# Designing a minibinder against Desulfobulbales TsaE

The target was TsaE from Desulfobulbales, the ATPase subunit of the complex that makes threonylcarbamoyladenosine in tRNA. Its site combined a helical stretch, rich in glutamates and hydrophobic residues, with neighbouring strands and loops.

Target sequence: MKSGFSIRIKTIQETERIGEILGRKAIGGDVLCLRGDLGAGKTTLTQSIARGLEVPEKYYVSSPSFTILHEYSGRISLYHMDFYRLSGSNEVIELGFEELFYLDGLTVIEWPERAEDILPERRIDIDIRLEEDEERILSFSSDDEVYLKILKEKLCG

Starting binder, a helical protein of 76 residues: MTEEEYVQIFLEFDASQQKLFLRLKRLKVKRVKGTGKAPKYLRLFKALLRKIKDSKDPDTIEQAKVVRELIAEIES

Co-folded model of the target and the binder:
């Protein structure tokens, strides 16, 4: 069973703070898988991650839904992928996007469930569930319990 | 996916995305060269080259050079 924790988000500023911490603490080879429905806030979180990585504001991150892949330069590279339009893992592999997991940047994947079986074991899954009144629940999970504990301390401590 | 779909995805990228895409292919070639998977990637690279080889755009000319290098490496 994966370990996990959840944070209730009442304001967009809380989402932005979490994203900035994730970007500030990211190290090369980290993979964040963002799950949640359209409009749940995945792109807002990714933009805040980019800010935490010190990606210049002029390169503001947008969802790559129709273009699949972007790279942004910051403290470390940000590789932003969106698998929404892909039909499955075979397309990801044929396009070679799994090779990003071996690079020295932070990889952020939207719609990772399109390619579930090729996702790296060492990753953080972040599920964003929209609640009433614009509130959200961010649920973090990982098979890497040490990584998850460190992350929880940084986000909640 | 078909060769046409593969090429279309590449063409939807801007120049910086195309550079990253091809950088990933250099990594992929190292993993698949000499294996039973190599012929598939060779066909995809050749389809891409056929589409872009005659471009006058400076960025595309550079990407065509990289695709030729990928083909040469996987065939060597």
């Amino acid at each position: 069973m994966k370990s996990g924790f959840s944070i209730r988000i009442k304001t967009i500023q809380e989402t932005e703070r979490i994203g900035e911490i994730l970007g500030r603490k990211a190290i090369g080879g980290d993979v964040l898988c963002l799950r949640g429905d359209l409009g749940a806030g995945k792109t807002t979180l990714t933009q805040s991650i980019a800010r935490g990585l010190e990606v210049p504001e002029k390169y503001y991150v947008s969802s790559p839904s129709f273009t699949i892949l972007h790279e942004y330069s910051g403290r470390i590279s940000l590789y932003h992928m969106d698998f929404y339009r892909l039909s499955g893992s075979n397309e990801v592999i044929e396009l070679g996007f799994e090779e990003l997991f071996y690079l020295d940047g932070l990889t952020v994947i939207e719609w990772p469930e399109r390619a579930e079986d090729i996702l790296p074991e060492r990753r953080i899954d972040i599920d964003i569930r929209l609640e009433e009144d614009e509130e959200r629940i961010l649920s973090f999970s990982s098979d890497d319990e040490v990584y998850l504990k460190i992350l929880k301390e940084k986000l909640c401590g | 996916m078909t060769e046409e779909e593969y090429v279309q995805i590449f063409l939807e990228f801007d120049a910086s995305q195309q550079k990253l895409f091809l950088r990933l292919k250099r990594l992929k070639v190292k993993r698949v060269k000499g294996t039973g998977k190599a012929p598939k990637y060779l066909r995809l690279f050749k389809a891409l080259l056929r589409k872009i080889k005659d471009s006058k755009d400076p960025d595309t000319i550079e990407q065509a050079k990289v695709v030729r290098e990928l083909i040469a490496e996987i065939e060597s």

Every structure and binding effect described here was computed, and nothing was measured. Each variant was built on the best design so far, the incumbent, and compared with it. All changes were made to the binder.

## The margins of the interface

The first variant combined E12->I in helix 1, F13->W in the following loop and Y41->K in helix 3, and it scored below the incumbent. E12 had grazed target F66, and F13 had grazed target T67, L69 and F97. Y41 had lain against target E94 and hydrogen-bonded to the backbone of I93. The variant could not be placed reliably on the target, and no single change could be blamed.

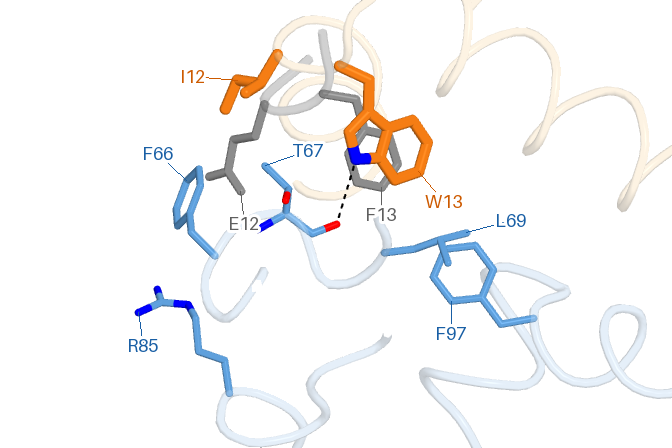
F13->W and E12->I near target F66, T67, L69 and F97, with old side chains gray, new ones orange and target residues blue. Only one of the repeated predictions is pictured each time, with dashes for its possible hydrogen bonds; a bond that most other predictions lack is treated as absent in the text.

P39->A, in helix 3, was predicted to be harmless. Alanine generally suits a helix better than proline, but neither kept up any contact with the target, and the incumbent stayed.

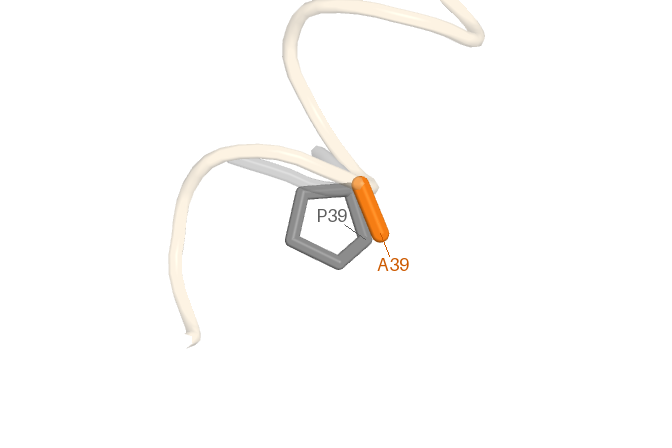
P39->A, with no target residue close enough to be drawn.

With S76->R at the C-terminus, computed binding held level. Neither residue engaged the target. Elsewhere, binder L20 lost touch with target L100, and binder R31 stopped leaning on target E99 and Y102, at no apparent cost.

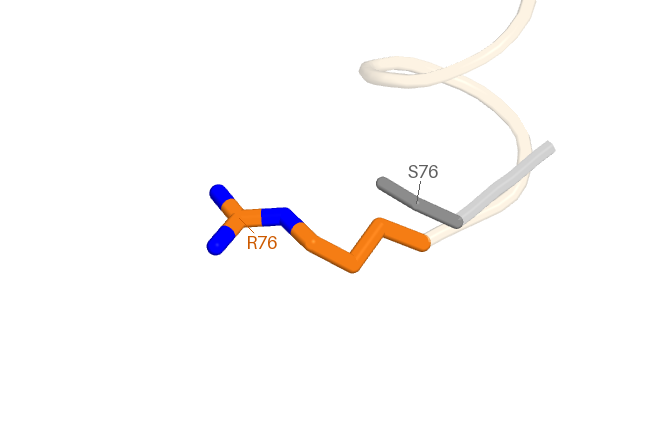
S76->R, with no target residue near enough to show.

## Helix 2 and the face beneath it

L27->Y in helix 2 scored about the same as the incumbent. Leucine had rested against target E99, and the larger ring also reached L103, but the added contact brought no predicted gain.

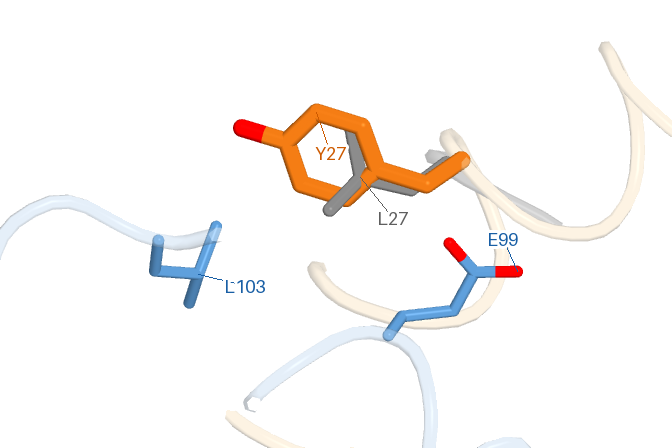
L27->Y beside target E99 and L103.

Q17->L, near the start of helix 2, was expected to leave affinity unchanged. Glutamine had hydrogen-bonded to target H70 and the backbone of L69, whereas leucine made nonpolar contact with L69. Other contacts shifted too, with binder R31 gaining a salt bridge to target E98 and binder K28 losing one to E99. The glutamine's hydrogen bonds appeared replaceable, though the change was not kept at this point.

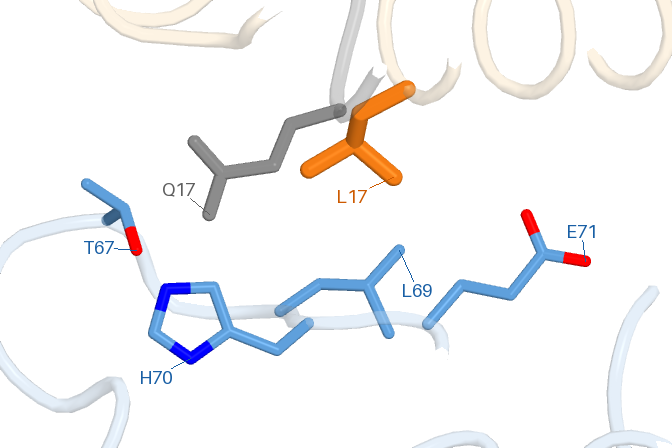
Q17->L among target T67, L69, H70 and E71.

Computed binding went down with L20->K, one turn along the helix. Leucine had nestled against target L69, Y79 and L100. Lysine instead lay against target E71 and hydrogen-bonded to its backbone, while binder L24 and L27 lost contact with target E99. A charged side chain was probably a poor cover for this hydrophobic patch.

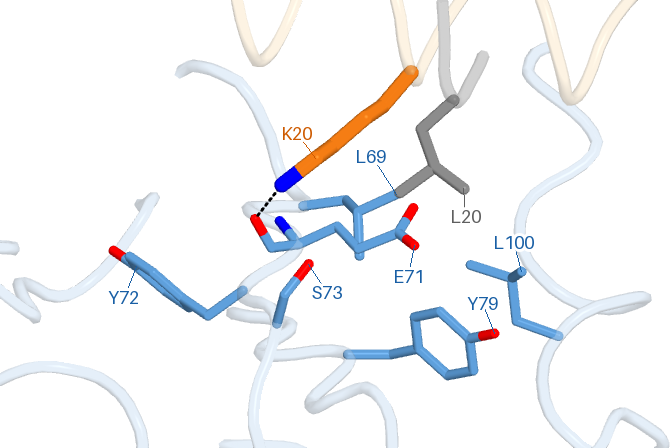
L20->K with target L69, E71, Y79 and L100.

L27->M was predicted to be harmless. Like tyrosine, the flexible methionine touched both target E99 and L103, again without displacing the incumbent.

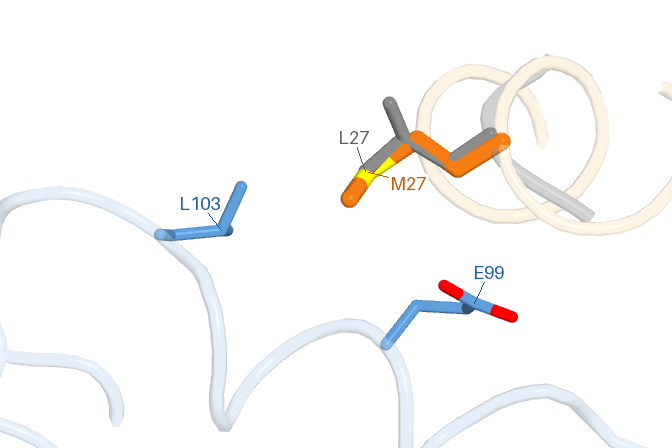
L27->M next to target E99 and L103.

Together, F13->S in the loop, L20->F in helix 2 and K40->R in helix 3 were expected to reduce affinity. They removed a ring near target F97, enlarged the residue over L69, Y79 and L100, and altered the side chain that had formed a salt bridge with E94. No dependable binding arrangement emerged, so crowding at position 20 remained only one possible explanation.

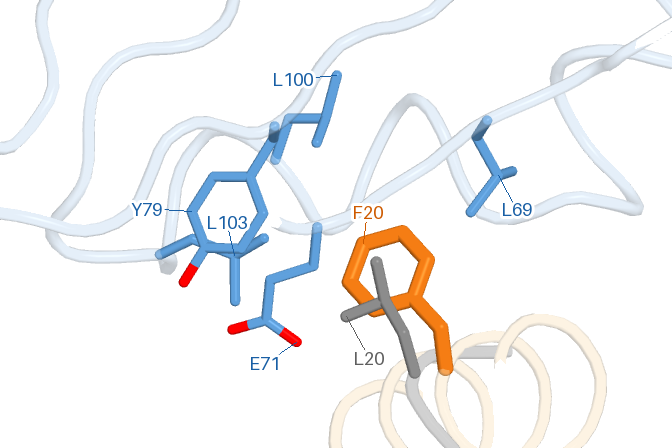
L20->F with target L69, E71, Y79, L100 and L103.

L27->F scored level with the incumbent. Phenylalanine also spanned target E99 and L103. Position 27 thus seemed to accept various large, uncharged side chains without rewarding the extra reach.

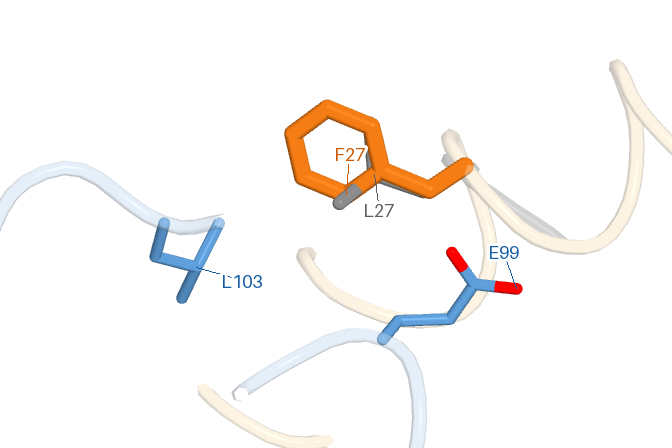
L27->F alongside target E99 and L103.

R31->H, further along helix 2, was predicted to be very harmful. Arginine had lain against target E99 and Y102 and formed a salt bridge with E99. The variant's position on the target was uncertain, but histidine is shorter and mostly uncharged at neutral pH, so it probably could not sustain that pairing.

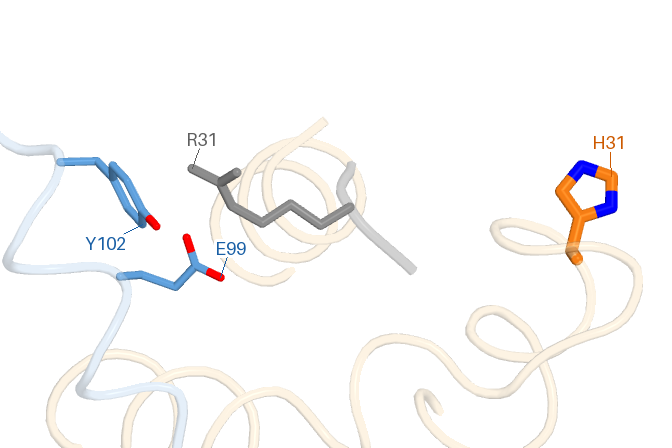
R31->H overlaid on the incumbent's pose, near target E99 and Y102.

Q17->N scored below the incumbent. Asparagine kept the amide that had bonded to target H70 and the L69 backbone, on a chain shorter by one carbon, and the modelled complex was unreliable. Since leucine had been tolerated, asparagine may have lacked both glutamine's reach and leucine's nonpolar surface.

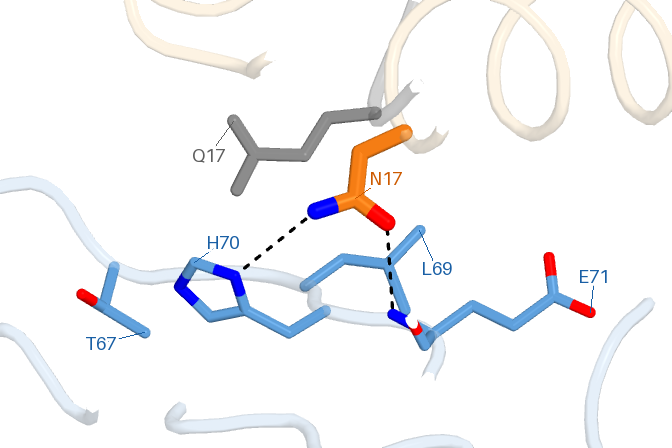
Q17->N near target T67, L69, H70 and E71.

When E12->P in helix 1 was combined with R23->N and R31->V in helix 2, computed binding fell steeply. E12 had only brushed target F66, and R23 had brushed E71, Y79 and L103. Valine could not replace the salt bridge from R31 to target E99, which echoed the histidine result, but proline might also have distorted helix 1. With no trustworthy complex, these causes could not be separated.

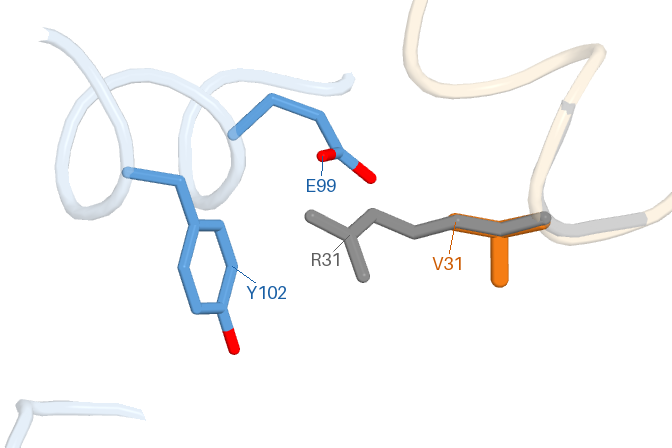
R31->V superimposed on the incumbent's pose, with target E99 and Y102.

## The connecting loop and helices 2 to 4

A variant with F13->M in the loop, Y41->F in helix 3 and Q63->A in helix 4 was predicted to be harmless. Methionine lightly touched target T67 and F97, and position 63 stayed clear of the target. Lacking the hydroxyl, F41 gave up the hydrogen bond to the target's I93 backbone and rested against I93 instead, while binder L44 picked up contact with target E94. That bond looked dispensable in this combination, which was not retained.

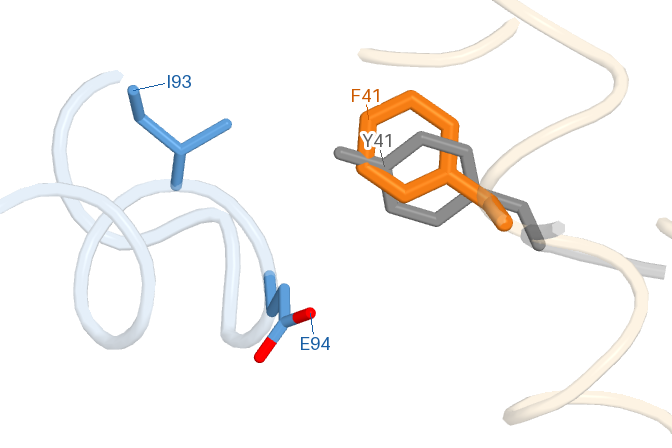
Y41->F beside target I93 and E94.

L24->P, in the middle of helix 2, was expected to reduce affinity. Leucine had sat against target F97, E99 and L100. Proline offers less hydrophobic reach and lacks the backbone NH that a helix needs, so it may have hurt both packing and fold. No credible placement was found to settle this.

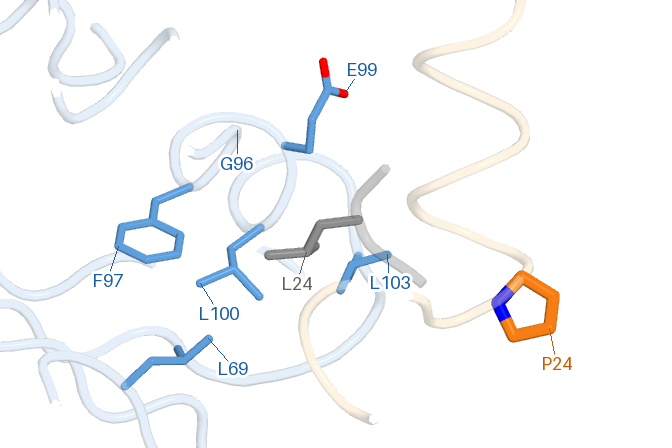
L24->P laid over the incumbent's pose, near target F97, E99 and L100.

The combination of Q17->L and K25->G in helix 2 with P39->A in helix 3 scored above the incumbent and replaced it. L17 again exchanged hydrogen bonds for nonpolar contact with target L69, which binder L20 no longer touched. Glycine surrendered the lysine's contact with target L95 and its hydrogen bond to that backbone, and A39 remained off the interface. Q17->L and P39->A had each been neutral alone, but K25->G was never tried separately, so the gain could have come from it or from the combination. The contacts did not explain it.

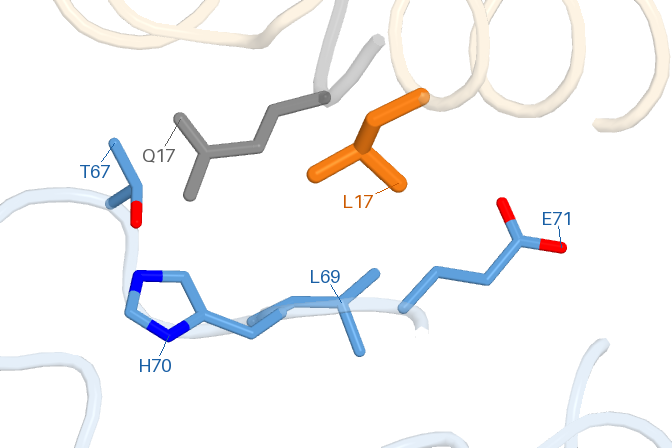
Q17->L with target T67, L69, H70 and E71.

On this new incumbent, F13->M in the loop was predicted to be helpful and was carried forward. Phenylalanine had by then settled against target T67 and F97, and methionine touched the same residues. Its flexibility may have allowed a better fit, though the contacts showed no difference. The same change had earlier been part of a neutral variant, so its benefit may have depended on the surrounding sequence.

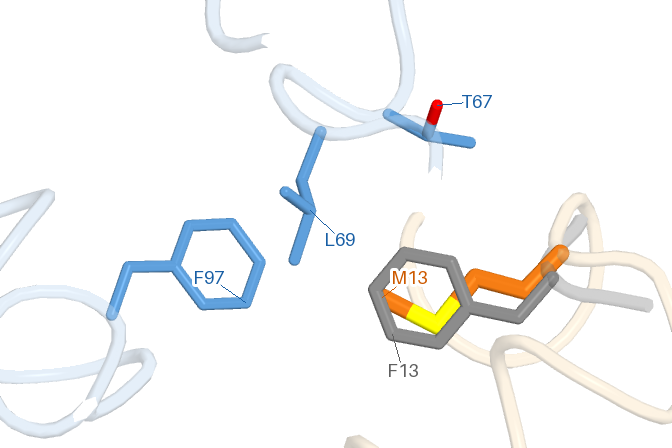
F13->M near target T67, L69 and F97.

## Helix 1 and the target's acidic helix

Y6->K in helix 1 sent computed binding sharply down. Tyrosine had lain against target L95. Lysine still touched L95 and added a salt bridge to E94, but binder M1 lost its backbone hydrogen bond to target E94 and its contact with L95. The ring probably covered L95 and supported the N-terminus in a way that the new charge pair could not make up for.

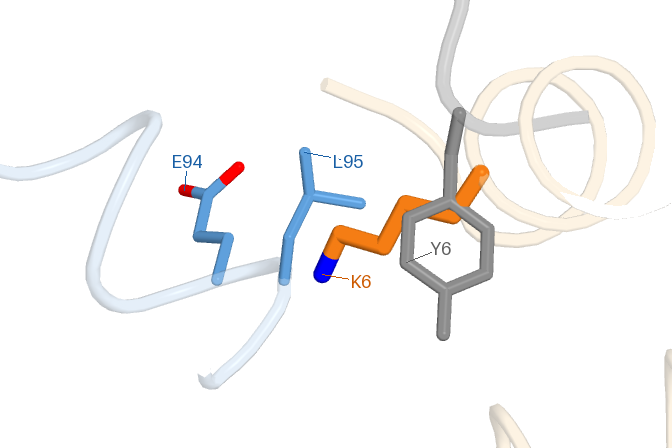
Y6->K beside target E94 and L95.

E5->K, at the neighbouring position, was expected to enhance affinity and became the incumbent. Glutamate had made no lasting target contact, whereas lysine formed a salt bridge with target E91, although binder M13 lost touch with target T67. The reversal plausibly turned a repulsion into an attraction while leaving binder Y6 in place.

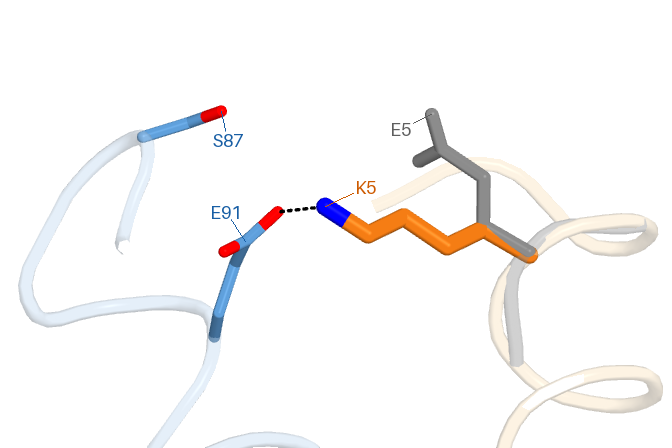
E5->K near target S87 and E91.

## The interface as a whole

The best design carried E5->K, F13->M, Q17->L, K25->G and P39->A. It scored far above the starting binder, and its interface was predicted with confidence.

Final sequence: MTEEKYVQIFLEMDASLQKLFLRLGRLKVKRVKGTGKAAKYLRLFKALLRKIKDSKDPDTIEQAKVVRELIAEIES

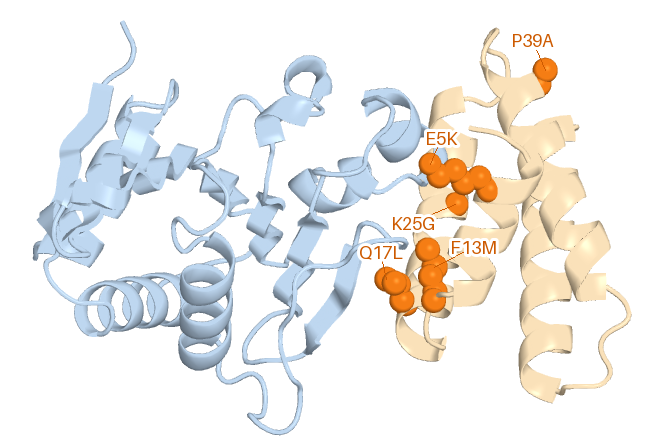
The final complex, with the target pale blue, the binder pale orange and side chains that differ from the start as orange spheres.

The predictions favored a hydrophobic centre bordered by positive charges. At the centre, binder L20 covered target Y79 and L100, L24 met F97 and L100, and Y6, I9 and F21 gathered around L95. Methionine suited position 13 beside target F97. Position 17, by target L69, accepted leucine or glutamine, and position 27 tolerated several bulky uncharged residues.

Around the border, the predictions favored long basic side chains facing glutamates: binder K5 with target E91 and R31 with E99. Binder K28 and K40 also paired with target E98 and E94, though neither was tested alone. The changes to avoid were lysine in place of Y6 or L20, even where it offered a new polar contact, shorter or uncharged replacements for R31, asparagine at position 17 and proline at position 24.